# Tuning a minibinder for a bacterial cyclic nucleotide-binding protein

The target was a bacterial cyclic nucleotide-binding domain-containing protein.

Target sequence: MVSIEWLKETELFKGLKEDQLKTLLLLSAAQSFPEGKTIFNQGGEAAHLYILIQGSVDLTVKAQEQIDFMTSKIEKEGAVFGTAALMESYRYNVTATCLKPSKVLIIEADPLRRAMEKDPEMGMEVMRKLATIYFNRLNELRSGVSNLLKIFKIKMP

Starting binder: HNPNAYFKVRIRKGEYTIIVEIDRKGNIVVYIEKNGKLVAEKKPGELSEEFRQDVIDIAEEVEKNL

Co-folded model of the target and the binder:
Amino acid sequence: MVSIEWLKETELFKGLKEDQLKTLLLLSAAQSFPEGKTIFNQGGEAAHLYILIQGSVDLTVKAQEQIDFMTSKIEKEGAVFGTAALMESYRYNVTATCLKPSKVLIIEADPLRRAMEKDPEMGMEVMRKLATIYFNRLNELRSGVSNLLKIFKIKMP
Amino acid sequence: HNPNAYFKVRIRKGEYTIIVEIDRKGNIVVYIEKNGKLVAEKKPGELSEEFRQDVIDIAEEVEKNL
């Protein structure tokens, strides 16, 4: 069972007050998934936010009809995924698949959004963290594509 | 494949799937699957020119849309 202390150390909920973390815990449930299990699909309704407790989750986007590529590999305890649950249009933009047996915290998106609306300080802190997370993930993707092109173009004379 | 990969591109070409994996240290490994089965593991320089160019073309298209 996850704790308020554990939630306080997660990347999305750092800096929240104890009463705010208690609210999040009430909206949450832990669940385990076997290796290879798809947790959610790209294009699906984003009804849940997820936080990794243990394991590894691969986030894959289908960029073209015949291409998949990894946007983020979620392996760090306390890392968040399924963040489209907090962003309009509330549809997942990636597919999440377990690379090995994984345990995750599942948070109901609608009650979370309503709690953030009722507590604007909590809402601002969560959305500020979310903006930083997306910025870092975008930079990692750009770096990966740029590095791929550099190596493939340079190493062939 | 590479358990340390942070970035992966999967490309389907007929019966083959080309999988390029990059770790945070910049190491690249290429896997080739035929009908879902791994048939080769290669470094970038070991790819046929056609497969190498396919990877480049698709990566450039992805980069344009970022």
């Amino acid at each position: 069972m996850v704790s308020i202390e554990w939630l306080k150390e997660t990347e999305l909920f750092k800096g929240l007050k104890e009463d705010q973390l208690k609210t999040l815990l009430l909206l949450s449930a832990a669940q385990s998934f076997p290796e290879g299990k798809t947790i959610f699909n790209q294009g699906g309704e984003a009804a849940h936010l997820y936080i990794l407790i243990q394991g590894s989750v691969d986030l894959t986007v289908k960029a073209q009809e015949q291409i998949d590529f990894m946007t983020s590999k979620i392996e760090k305890e306390g890392a968040v995924f399924g963040t489209a649950a907090l962003m309009e249009s509330y549809r997942y933009n990636v597919t999440a698949t377990c690379l090995k047996p994984s345990k995750v915290l599942i948070i109901e998106a609608d009650p979370l959004r309503r709690a953030m609306e009722k507590d604007p300080e909590m809402g601002m802190e969560v959305m500020r963290k979310l903006a930083t997370i997306y910025f870092n993930r975008l930079n990692e993707l750009r770096s990966g594509v740029s590095n791929l092109l550099k190596i493939f173009k340079i190493k062939m004379p | 494949h590479n358990p340390n990969a942070y970035f992966k591109v999967r490309i389907r070409k007929g019966e083959y799937t080309i999988i390029v994996e990059i770790d945070r240290k910049g190491n690249i490994v290429v896997y080739i699957e035929k009908n879902g089965k791994l048939v080769a593991e290669k470094k970038p320089g070991e790819l046929s020119e056609e497969f190498r160019q396919d990877v480049i073309d698709i990566a450039e298209e992805v980069e344009k849309n970022l």

Every structure and binding outcome here was computed, with no experimental measurement behind it.

## 1. V30L and L66F

The binder's V30, on strand 3, grazed target F152. Its terminal L66 touched target L141 and R142, with a backbone hydrogen bond to the latter. Adding V30L and L66F was predicted to leave binding about the same, so the starting design remained the current lead.

L30 leaned on target F152, while F66 traded target R142 for L138. Gains and losses may have cancelled.

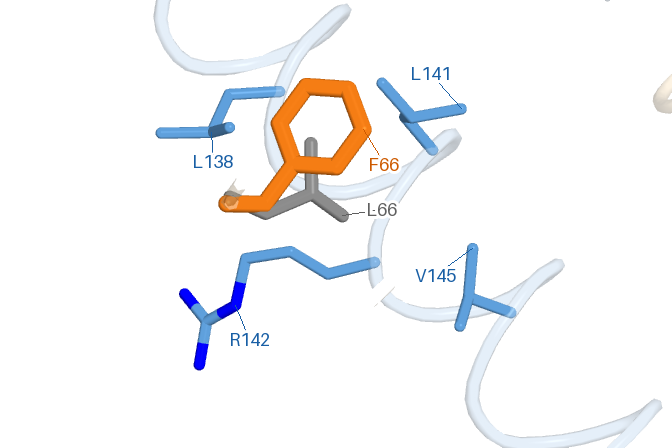
L66F beside target L138, L141 and R142, with the old side chain gray, the new one orange and target residues blue. These views use one predicted model apiece and draw its polar contacts as dashes; some don't hold up in repeat predictions, and the text doesn't count them.

## 2. L47Y and I56Y

Binder loop residue L47 and helix residue I56 both touched target F152, and I56 also met target K153. L47Y with I56Y yielded a binder expected to grip less firmly than the current lead.

The mutant could not be placed reliably, leaving the cause unresolved.

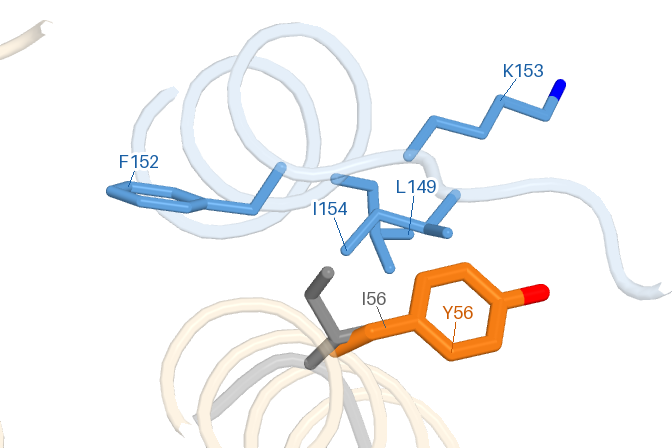
I56Y beside target L149, F152 and K153.

## 3. V9K and I22Y

On binder strands 1 and 2, V9 rested against target F69 and I22 against target L148. The takeaway for V9K with I22Y: predicted binding deteriorated.

No dependable bound structure emerged. A charge or a bulky ring may have fitted poorly against these greasy residues.

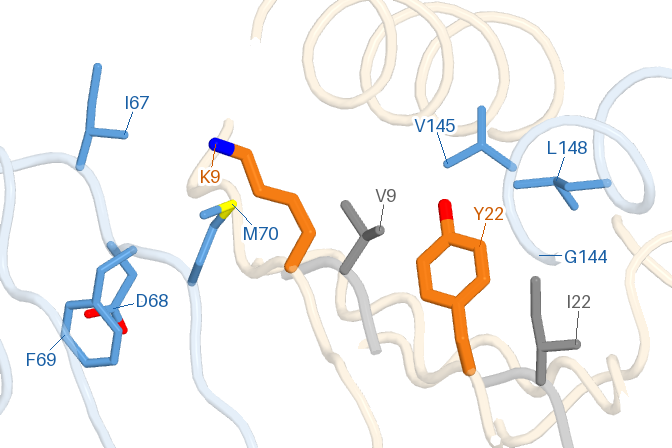
V9K and I22Y with target F69, G144, V145 and L148.

## 4. I58A

I58, in the binder's helix, touched target I67. Introducing I58A was predicted to make binding far tighter, and this mutant became the current lead.

A58 still reached I67, and binder E61 now touched target I67 and hydrogen-bonded to target Q64. The smaller side chain may have let the helix settle better, outweighing the loss of binder E63's contact with target L149 and binder L66's hydrogen bond to target R142.

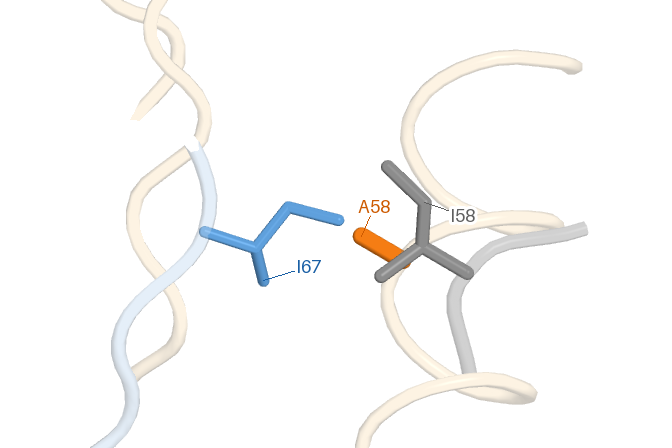
I58A next to target I67.

## 5. I56F

The binder's I56 lay against target F152 and K153. I56F gave a binder modelled to hold about as firmly as the current lead.

The ring added target L149, but binder R52 lost its hydrogen bond to target F152 and binder E60 its salt bridge to target K153, plausibly an even trade.

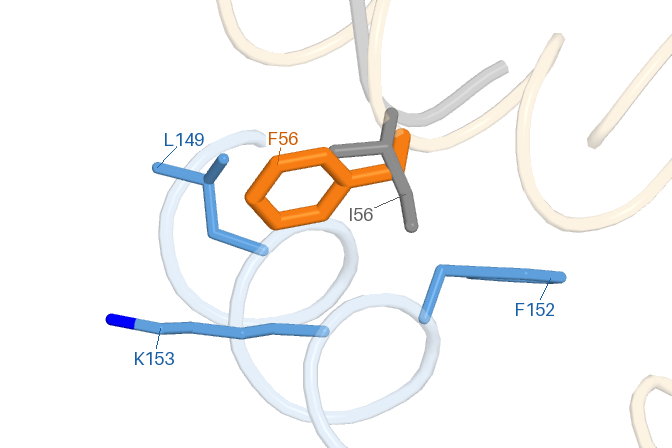
I56F with target L149, F152 and K153.

## 6. N65K

N65, at the end of the binder's helix, touched target A63 and F69. The verdict on N65K: predicted binding held steady.

Lysine hydrogen-bonded to the backbone of target A63 but let go of F69, apparently for no net benefit.

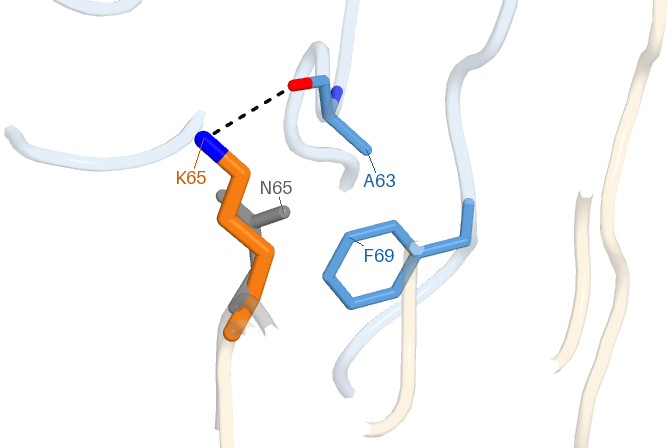
N65K near target A63 and F69.

## 7. A59F

A59, on the binder's helix, nestled against target L148 and L149. Adding A59F was predicted to make binding far weaker.

F59 kept both partners and reached target F152, so the contacts alone did not explain the drop. The rigid ring may have crowded the space between the helices.

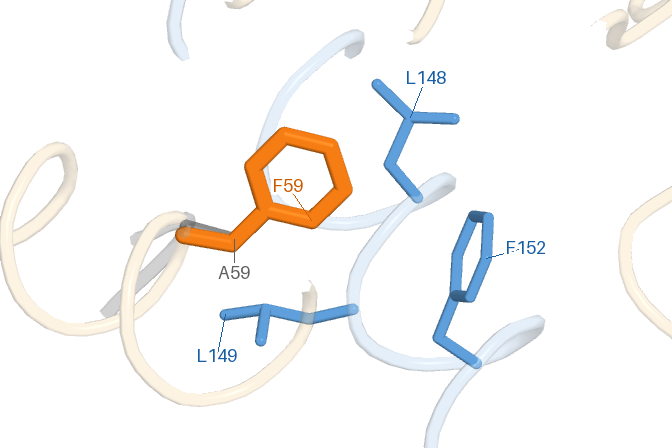
A59F facing target L148, L149 and F152.

## 8. N2Y and R10F

Near the binder's N-terminus, N2 brushed target K73. R10, on strand 1, held target D68 through a backbone hydrogen bond and a salt bridge. N2Y with R10F produced a binder expected to grip about as well as the current lead.

Y2 found no lasting partner. F10 lost the salt bridge but lay against D68 and kept the backbone bond, which may have mattered more.

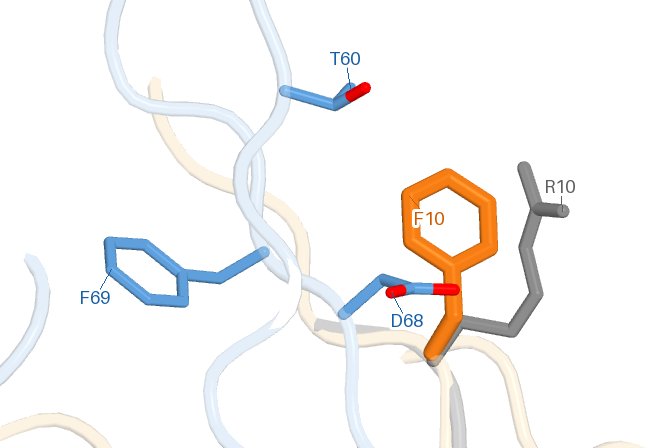
R10F with target T60, D68 and F69.

## 9. R12S and N65D

Binder R12, on strand 1, paired with target Q66's backbone and formed a salt bridge to target D68, close to the target's like-charged K62. Binder N65 touched target A63 and F69. For R12S with N65D, computed binding was essentially unchanged.

S12 preserved the backbone pairing, while D65 only skimmed its neighbours. Neither original side chain seemed essential.

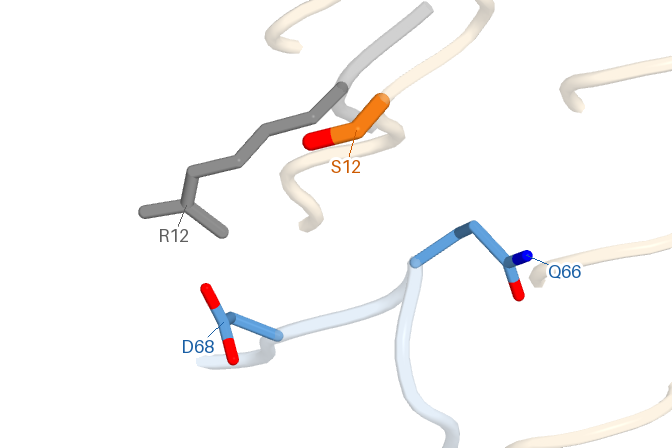
R12S beside target Q66 and D68.

## 10. V20E and L47H

Binder V20, on strand 2, contacted target L148 and F152, and binder L47 also met F152. Introducing V20E and L47H was predicted to weaken binding greatly.

The bound arrangement was uncertain. Polar groups are costly to bury against a hydrophobic patch, which could implicate either mutation.

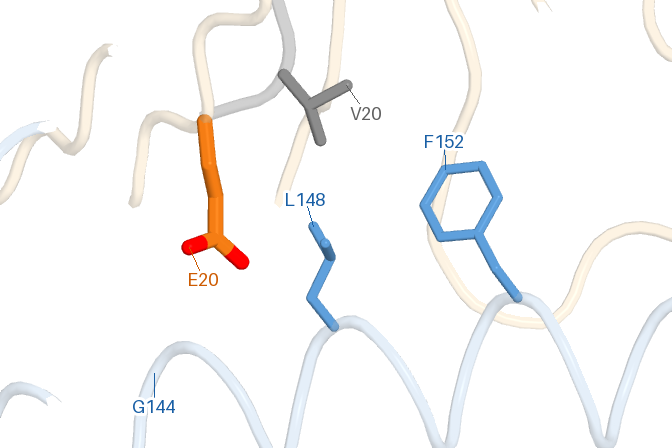
V20E, laid onto the earlier design's pose, with target G144, L148 and F152.

## 11. F7Y and A58Y

Binder F7, on strand 1, sat among target F69, L141, G144 and V145, while binder A58 touched target I67. F7Y with A58Y yielded a binder modelled to grip far less firmly than the current lead.

Y7 lost target F69 and Y58 gained it, while binder E61 no longer rested against target Q64 and I67. That fitted a need for smallness at position 58, although burying Y7's hydroxyl may also have hurt.

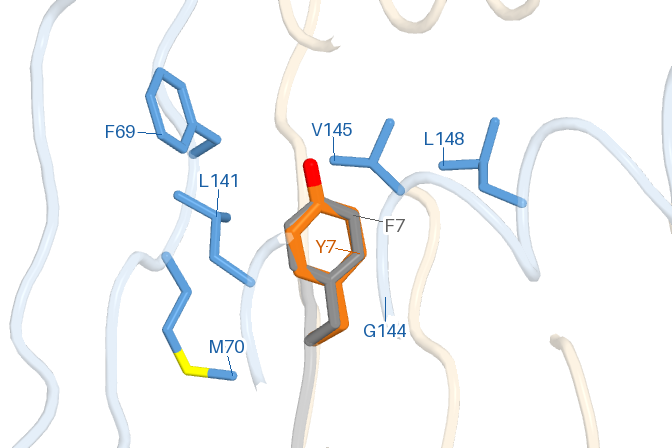
F7Y among target F69, L141, G144 and V145.

## 12. I56W and L66T

Binder I56 touched target F152 and K153, and binder L66 touched target L141 and R142. The takeaway for I56W with L66T: predicted binding stayed level.

W56 extended to target I154 and K155, and T66 met target F69, L141 and V145. Binder R52 again lost its hydrogen bond, perhaps helping to offset those gains.

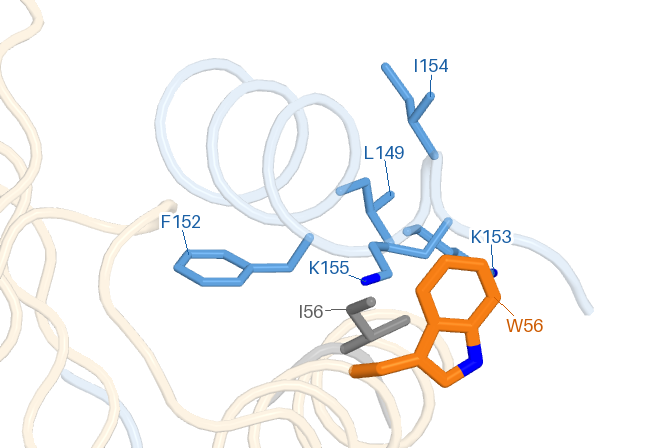
I56W alongside target F152, K153, I154 and K155.

## 13. A59L and N65S

In the binder's helix, A59 met target L148 and L149, and N65 met target A63 and F69. Adding A59L and N65S was predicted to tighten binding, and both were carried forward.

L59 kept both target leucines, binder I28 gained target L148, and S65 only brushed target F69. Leucine plausibly filled a space too tight for phenylalanine, although its effect was not separated from that of N65S.

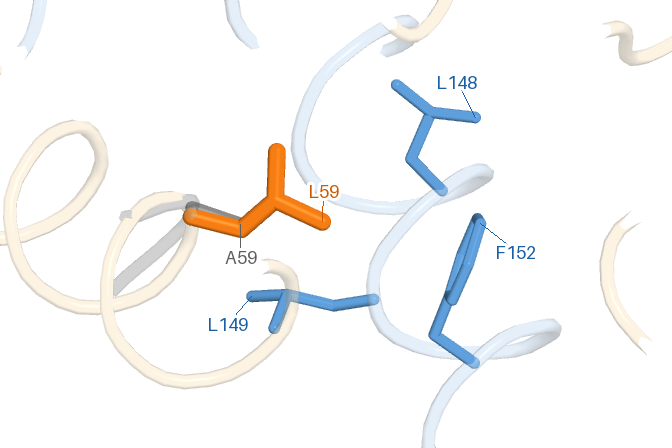
A59L facing target L148, L149 and F152.

## 14. R24Y

R24, in a binder loop, formed a salt bridge with target E140. R24Y gave a binder expected to hold about as firmly as the current lead.

Tyrosine lay against E140 and hydrogen-bonded to it, apparently an adequate substitute for the charge pair.

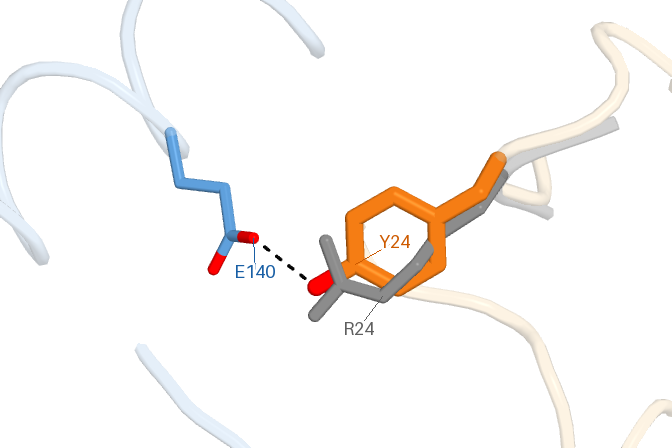
R24Y next to target E140.

## 15. K8R and I28A

Binder K8, on strand 1, formed a salt bridge with target D58 and paired with target M70's backbone. Binder I28, on strand 3, touched target L148 and I151. The verdict on K8R with I28A: predicted binding improved, making this the current lead.

R8 kept lysine's contacts, A28 nearly withdrew from the target, and binder Y6 gained hydrogen bonds to target S143 and the backbone of G144. The binder's sheet may have seated better, through either mutation or both.

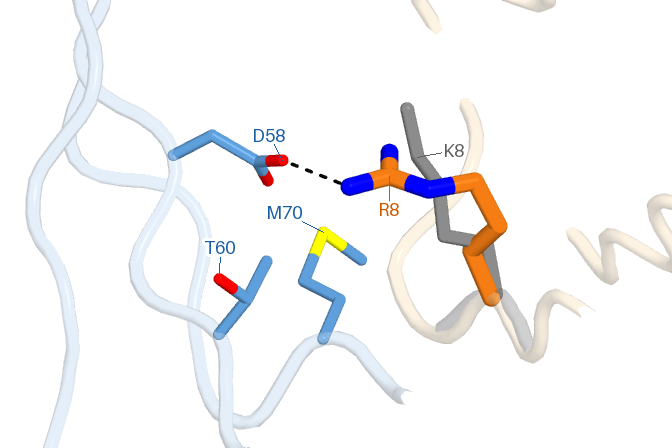
K8R with target D58, T60 and M70.

## 16. R52W

R52, on the binder's helix, lay against target F152 and hydrogen-bonded to its backbone. Introducing R52W was predicted to make binding much weaker.

No trustworthy placement emerged. Tryptophan may have been unable to mimic arginine's long, flexible reach to the end of the target's helix.

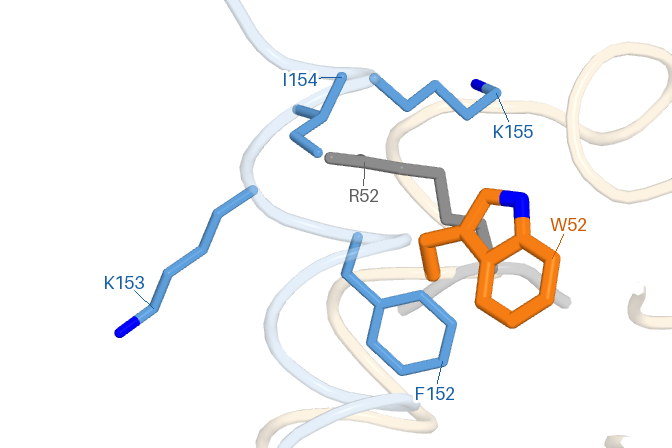
R52W near target F152, K153, I154 and K155.

## 17. P3K and R12Y

P3, in the binder's opening loop, made a backbone hydrogen bond to target K73. Binder R12 engaged target E65, Q66 and D68. P3K with R12Y yielded a binder modelled to grip much like the current lead.

K3 and Y12 retained the backbone bonds to target K73 and Q66, and Y12 hydrogen-bonded to target D68. Reliance on the backbone probably explained the tolerance.

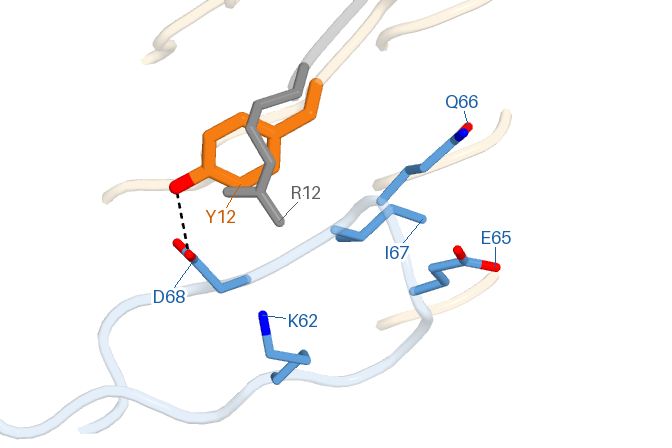
R12Y with target K62, E65, Q66 and D68.

## 18. R12F and I22A

Binder R12 contacted target E65, Q66 and D68, while binder I22 touched target N147 and L148. For R12F with I22A, predicted binding deteriorated.

F12 kept only target Q66, A22 kept only target L148, and binder Y6 lost its hydrogen bonds to target S143 and N147. Since position 12 had tolerated serine and tyrosine, I22A was the likelier cause.

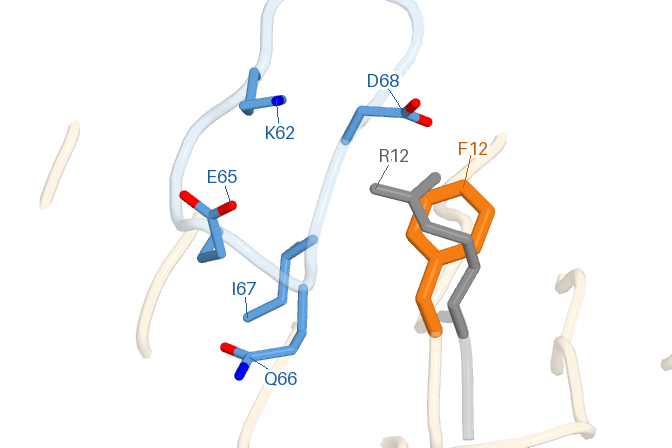
R12F with target K62, E65, Q66 and D68.

## What this target wants from a binder

The best design was mutant 15, carrying K8R, I28A, I58A, A59L and N65S. It was predicted to bind far better than the start, with a confidently modelled interface.

Final binder: HNPNAYFRVRIRKGEYTIIVEIDRKGNAVVYIEKNGKLVAEKKPGELSEEFRQDVIDALEEVEKSL

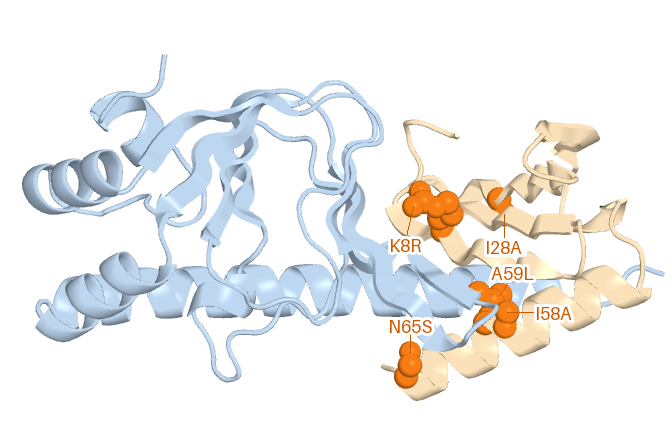
The final complex, with the target pale blue, the binder pale orange and side chains that differ from the start as orange spheres.

The predictions favor a binder strand paired with the target's backbone at Q66, D68 and M70. Along it, binder positions 10 and 12 accepted varied side chains, while a positive residue at 8 met target D58.

They also favor a fitted hydrophobic surface against the target's helix from L141 to F152 and its nearby F69. Binder F7, V9, V20, I22, L47 and L59 supplied this, with small alanines at 28 and especially 58. Around that surface, the preferred design kept binder Y6 and R52 for hydrogen bonds to the target's helix, and E61 for one to target Q64. Binder positions 24, 56, 65 and 66 allowed some variety.

The predictions argue against phenylalanine at binder position 59 and tryptophan at 52. Less certainly, because the mutations came in pairs, they disfavor charge at 9 or 20, polar rings at 7, 47 or 58, and a much larger or smaller residue at 22. Extra contacts alone did not ensure better predicted binding, and the largest gain came from making a side chain smaller.